User: A binder for this site on the ubiquitin-like domain of Xenopus tropicalis Ubiquitin-like protein 4A faces a chemical problem: exposed hydrophobic side chains lie among charged ones that prefer water. How do replacements in a nanobody fare there?

Target: MQLTVKALKGKEANIQVSEGDTVLAVKRLVEEKLKVPVSQQRLLFRGKALADEHCLAHYSIGPGSRLNLMVKEQVA

Starting nanobody: EVQLVESGGGLVQPGRSLTLSCAASGSSIIDALMGWYRQAPGKQRELVAAIFETITEYADSVKGRFTISRDNAKNSIYLQMNSLRPEDTALYYCARMSDEDDIGGYWGQGTQVTVSS

The two are predicted to dock like this:
């Protein structure tokens, strides 16, 4: 299924995933497409944060869903 | 269901500061992605700053000058705007950000910020 990940600064990435993929797997694809390190990513769906260890089906994320990406600053 | 009310706008000289406030009611914003947008005449609305939990993000044009914050006890977010420039002149909107389907999320009526000599 295809998802859209939108960074708040206007860039979007379309990614191909499965419902059984973890949020972490999605973050790795986002890193490849948008060049944001996984450690700095915070993915949200419908305003709720997604936990790395859960699969997309856990959040009822289906085809054509749009995710927001926030980029957190690296903390020392 | 959420209601957002912006305040704090005004006319200021370049180089001065303003603090915008956005009070939310109807729903807690503690778990929400909140942001400030602005729209100048003849331009598209643009994201200025966003906050989720402790994570903040800023448009490049305001980075280092503007600071977004949240006060969970007051169910409010704020935008501290320092070193204001004429190009910051716009109608500023507080928004609860949503991007799953429809045009726009929730946002308020806006508060006008005018930076002019």
């Amino acid at each position: 299924m295809q998802l859209t990940v939108k960074a708040l600064k206007g860039k979007e990435a379309n990614i191909q995933v499965s419902e059984g993929d973890t949020v972490l797997a999605v973050k790795r694809l986002v890193e490849e497409k948008l060049k944001v390190p996984v450690s700095q990513q915070r993915l949200l769906f419908r305003g709720k944060a997604l936990a790395d260890e859960h699969c997309l089906a856990h959040y009822s994320i289906g085809p054509g869903s749009r995710l927001n990406l926030m980029v957190k600053e690296q903390v020392a | 269901e959420v209601q957002l009310v912006e305040s704090g706008g005004g006319l200021v000289q370049p180089g001065r500061s303003l603090t915008l406030s956005c009070a939310a009611s109807g729903s807690s914003i503690i778990d929400a992605l909140m942001g400030w947008y602005r729209q100048a005449p003849g331009k598209q609305r643009e994201l200025v700053a966003a906050i989720f939990e402790t994570i903040t993000e800023y448009a490049d044009s305001v980075k280092g000058r503007f600071t977004i914050s949240r006060d969970n006890a007051k169910n409010s977010i704020y935008l501290q705007m320092n070193s204001l420039r004429p190009e910051d002149t716009a109608l500023y909107y507080c928004a609860r950000m949503s991007d799953e389907d429809d045009i726009g999320g929730y946002w308020g009526q806006g508060t006008q910020v005018t930076v002019s000599s």

Expert: All structures and outcomes here are computed predictions, with no experimental measurement behind them. Numbering is sequential along each chain, not an antibody scheme. Each mutant is built on and compared with the template, the best nanobody so far.

User: What do L33Y and M97V do?

Expert: L33 in CDR1 rests against target L8, N68 and M70, and M97 in CDR3 against target L8. The mutant scores below the template. It has no reliable pose, so crowding by tyrosine or lost reach with valine is only a guess.

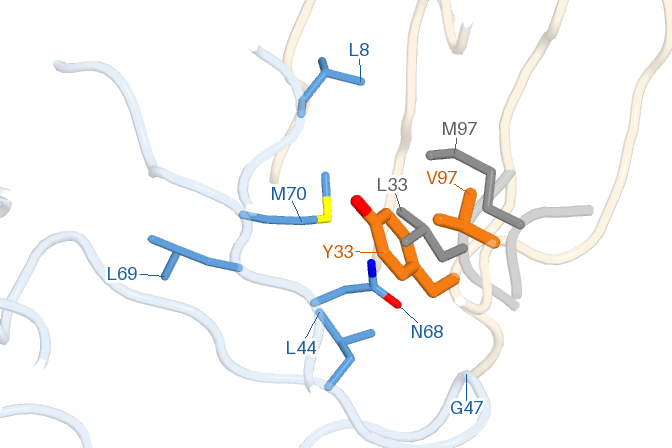
L33Y and M97V near target L8, N68 and M70, with old side chains gray, new ones orange and target residues blue. Each close-up shows one of several predicted models, with close polar atoms joined by dashes; some don't hold up in repeat predictions, and the text doesn't count them.

User: And S28T with F52I?

Expert: S28 in CDR1 has no lasting contact, while F52 in CDR2 covers target R42, L44, A49 and M70. The pair is predicted to impair binding. The model cannot place this mutant confidently; losing the broad aromatic ring is the likelier cause.

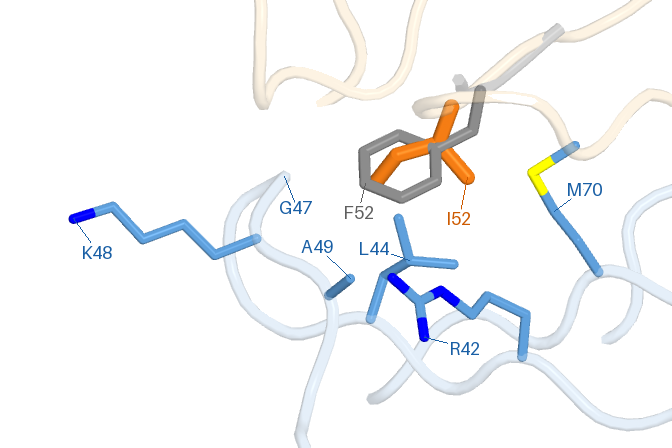
F52I beside target R42, L44, A49 and M70.

User: What about I55D, D102E and I103D?

Expert: I55 in CDR2 lies against target R42, M70 and K72; the two CDR3 residues lack steady partners. This mutant scores above the template and replaces it. D55 keeps those neighbors and forms a salt bridge with target R42, E102 grazes target K6 and R66, and binder T56 gains a backbone hydrogen bond with target E73. An acid between basic residues plausibly helps, though the replacements are not separated.

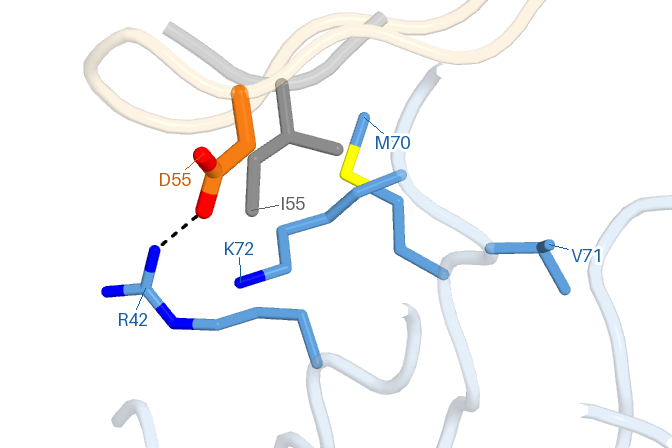
I55D among target R42, M70 and K72.

User: How do F52Q, E57W and D99H fare?

Expert: F52 covers the patch around target L44. E57 in CDR2 touches target K9, M70 and V71, hydrogen bonding to the V71 backbone, while D99 in CDR3 meets target F45 and the R46 backbone. By the model, the mutant is far less likely to bind. No dependable pose emerges, perhaps because a ring and hydrogen bond acceptors disappear together.

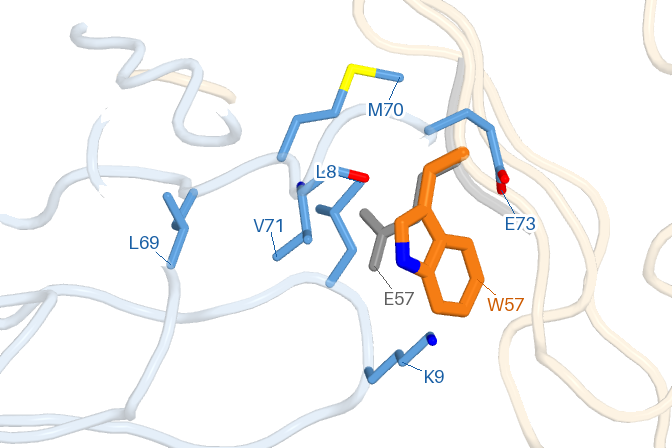
E57W, overlaid on the template's pose, near target K9, M70 and V71.

User: What of E53W with E57I?

Expert: E53 in CDR2 forms a salt bridge with target R42, and E57 bonds to target V71. A much weaker binder is expected. Its placement is uncertain, but neither new side chain can reproduce those polar interactions.

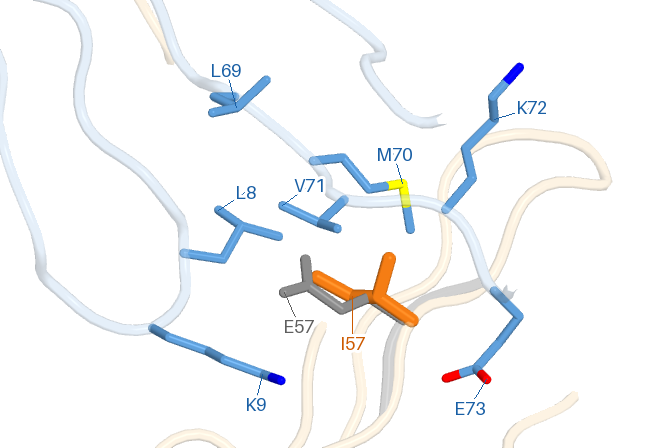
E57I, overlaid on the template's pose, near target K9 and V71.

User: And E53D with S98D?

Expert: E53 pairs with target R42; S98 in CDR3 brushes target N68. The score is about level, so the template stays. The shorter D53 loses the bridge, while D98 makes a backbone hydrogen bond with target G47. Either these offset each other or neither matters much.

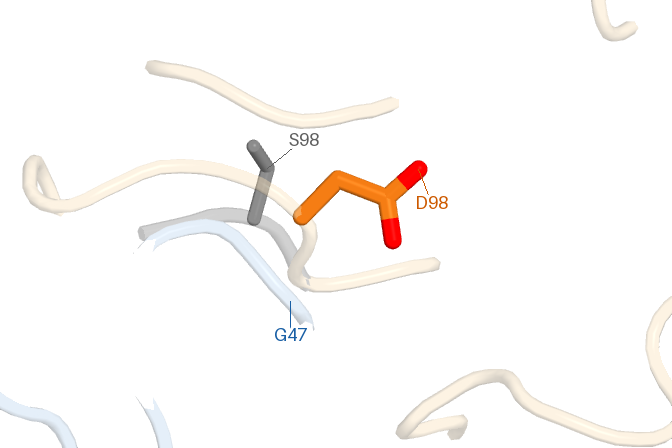
S98D near target G47, with the template overlaid on the mutant's pose.

User: What happens with D55L and E102D?

Expert: D55 bridges to target R42, and E102 skims target K6 and R66. The mutant is inferior by the score. L55 keeps its neighbors without the salt bridge, D102 has no steady contact, and binder T56 loses its bond to target E73. This suggests that packing alone does not replace the charge at 55.

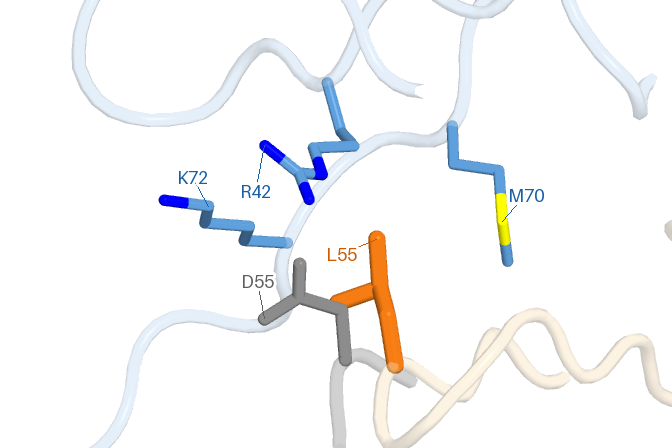
D55L among target R42, M70 and K72.

User: How about D99E and E100Q in CDR3?

Expert: D99 contacts target F45 and the backbone of R46, which E100 only grazes. Predicted binding is essentially unchanged, and the template is kept. E99 now leans on target R66 and Q100 on target R46, so this stretch seems to accept alternative polar contacts.

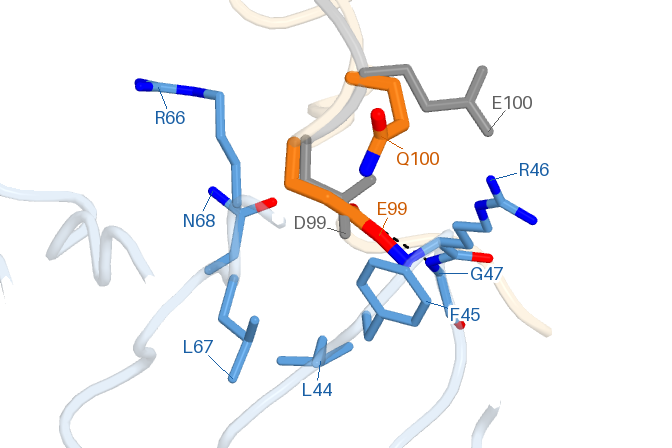
D99E and E100Q near target F45, R46 and R66.

User: And D55L with E57D?

Expert: D55 pairs with target R42, while E57 reaches the target V71 backbone. The mutant scores far below the template and has no trustworthy pose. The drop exceeds that of the other D55L mutant, hinting that aspartate, despite its charge, is too short at 57.

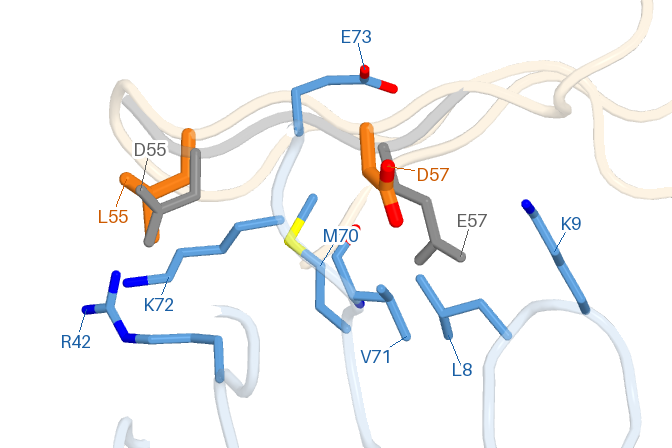
E57D and D55L, overlaid on the template's pose, near target R42 and V71.

User: What do I51V and M97Q do?

Expert: I51 in CDR2 lightly touches target M70, and M97 contacts target L8 in the starting complex. The pair is predicted to improve binding and joins the template. V51 remains marginal, but Q97 hydrogen bonds to target N68, and binder E102 gains target F45, S65 and the R66 backbone. CDR3 may sit better, though neither replacement is tested alone.

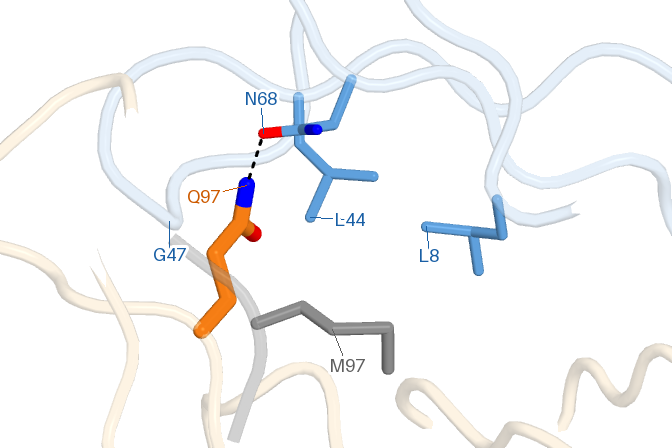
M97Q near target L8, L44, G47 and N68.

User: What about Y58N and E102D?

Expert: Y58 in CDR2 touches target E73 and bonds through its backbone to target K9; E102 meets target F45, S65 and R66. The mutant scores about the same and is not kept. N58 adds hydrogen bonds to target E73 and D102 retains F45 and R66, but binder D103 loses a salt bridge with target R66, possibly cancelling the gain.

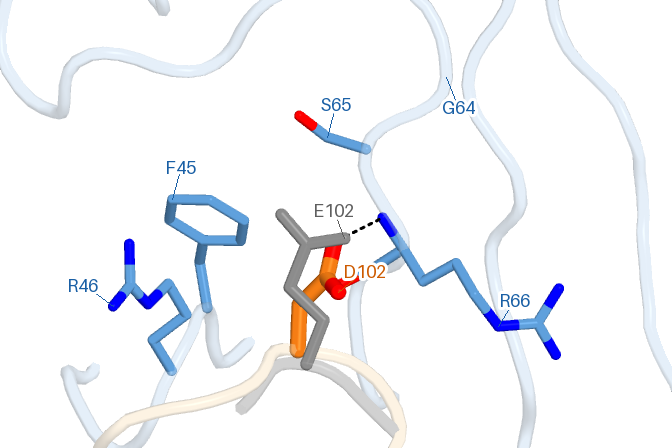
E102D beside target F45, S65 and R66.

User: And F52W with T56K?

Expert: F52 lies on target R42, L44 and A49, and T56 in CDR2 pairs backbones with target E73. Binding is about as likely, by the model, and the template stands. Both sets of contacts persist, although binder E53 loses its bridge. Another aromatic ring apparently serves, and a backbone bond needs no particular side chain.

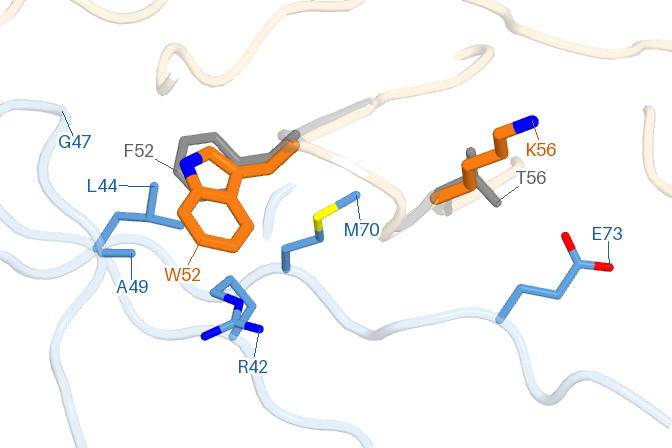
F52W and T56K near target R42, L44, A49 and E73.

User: How do D55Y, T56N and E57W fare?

Expert: The old residues hold target R42, E73 and V71, respectively. The mutant is far inferior by the score. Without a credible pose, I can only infer that bulky rings substitute poorly for the two acids.

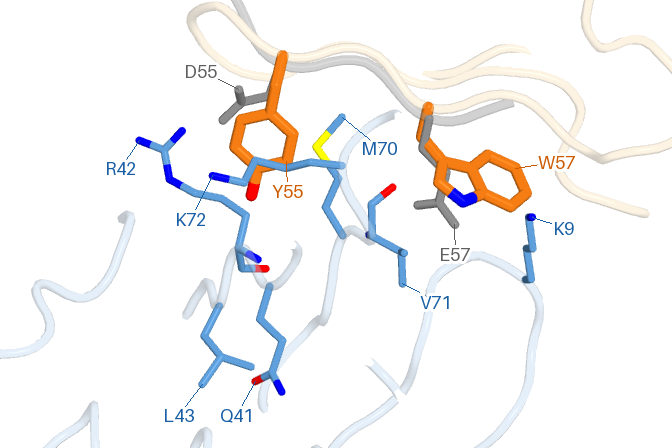
E57W and D55Y, overlaid on the template's pose, near target R42, M70 and V71.

User: What of Q97M with G105F?

Expert: Q97 hydrogen bonds to target N68, while G105 in CDR3 has no regular partner. The mutant is expected to be a stronger binder and becomes the template. M97 lies against target L44, G47 and N68, F105 just reaches target L8, and binder K63 gains a salt bridge with target E73. Added hydrophobic coverage may help, but these contacts do not reveal which replacement is responsible.

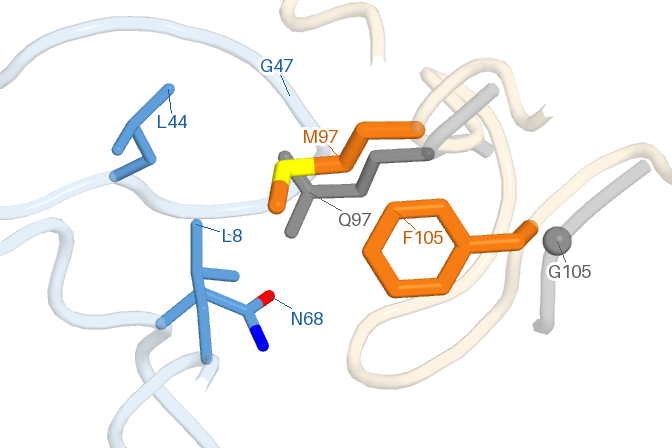
Q97M and G105F near target L8, L44, G47 and N68.

User: And D55F, D99R and F105L?

Expert: D55 bridges to target R42; D99 brushes target R46 and G47, and F105 target L8. The combination is predicted to impair binding greatly. F55 packs without a bridge, R99 grazes target R46, and L105 loses contact. Removing two acids and adding arginine probably suits this basic surface badly.

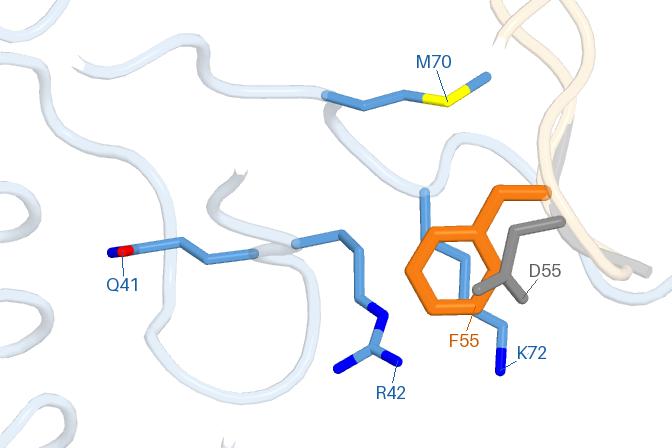
D55F among target R42, M70 and K72.

User: What happens with A50V, E53K and Y58R in CDR2?

Expert: A50 skims target L8 and M70, E53 pairs with target R42, and Y58 meets target K9 and E73. The score hardly moves, leaving the template in place. V50 stays peripheral, K53 loses the bridge, and R58 takes over from binder K63 in pairing with target E73. The bridge from 53 looks dispensable.

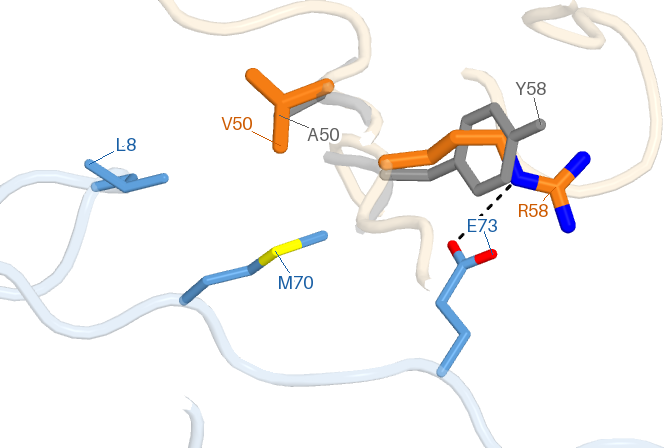
Y58R and A50V near target L8, M70 and E73.

User: How about F52V and T54G?

Expert: F52 spans target R42, L44, A49 and M70, whereas nearby binder T54 makes no steady contact. The model finds this mutant less likely to bind. V52 reaches only target M70, which binder D55 and E57 no longer touch. Valine is probably too small, though glycine may also loosen the loop.

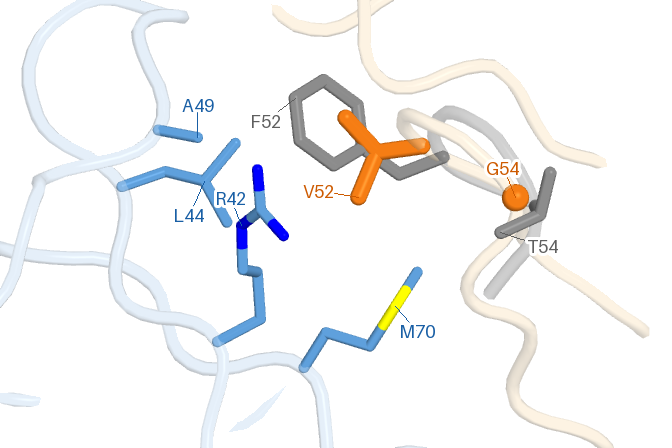
F52V and T54G near target R42, L44, A49 and M70.

User: And F52I, E57K and E100L?

Expert: F52 covers the same patch, E57 lies by target K9 and bonds to V71, and the E100 backbone bonds to target R46. The mutant is expected to be a far weaker binder. I52 misses target A49, K57 retains only target M70, and L100 merely grazes target R46. Binder Y58 and D60 also lose their bonds to target K9, suggesting repulsion between the lysines.

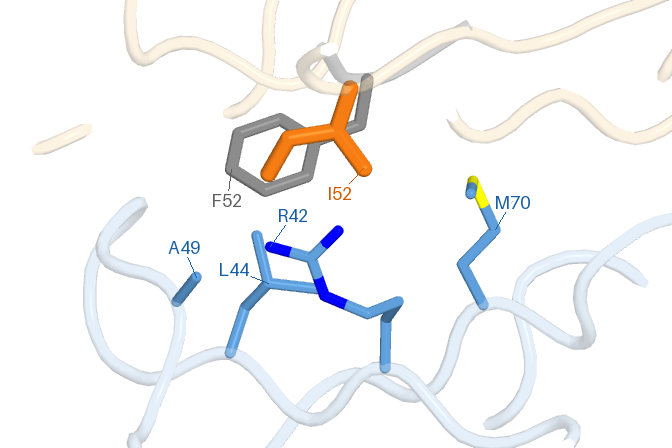
F52I near target R42, L44, A49 and M70.

User: Which design ranks highest overall?

Expert: The template carrying I51V, I55D, D102E, I103D and G105F, with methionine restored at 97, scores far above the start.

Its sequence: EVQLVESGGGLVQPGRSLTLSCAASGSSIIDALMGWYRQAPGKQRELVAAVFETDTEYADSVKGRFTISRDNAKNSIYLQMNSLRPEDTALYYCARMSDEDEDGFYWGQGTQVTVSS

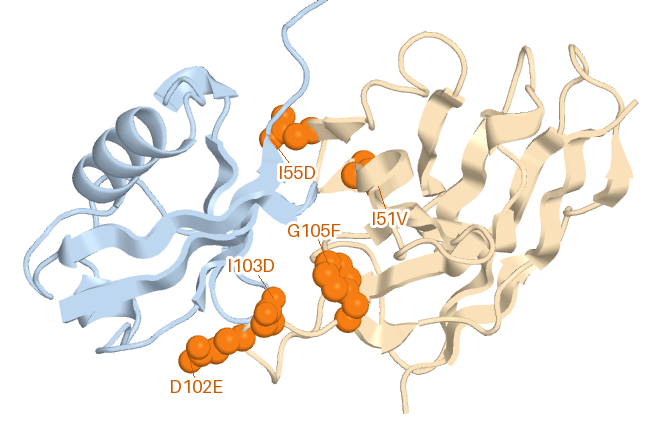
The final complex, with the target pale blue, the binder pale orange and side chains differing from the start as orange spheres.

User: What does this target want from a binder?

Expert: The predictions favor a hydrophobic center bordered by acids, though grouped replacements leave individual credit uncertain. In the center, they favor an aromatic ring at binder 52 over target R42, L44 and A49, with binder L33 and framework L47 against target L8. Methionine or glutamine can serve at binder 97, beside target N68.

At the border, they favor aspartate at binder 55 for target R42 and glutamate at 57 for the target V71 backbone. Binder D60, E102 and D103 meet target K9, R46 and R66, while binder 53, 56 and 58 appear more tolerant. The predictions argue against smaller nonaromatic residues at 52, hydrophobic ones at 55, and shortening, removing or reversing the acid at 57.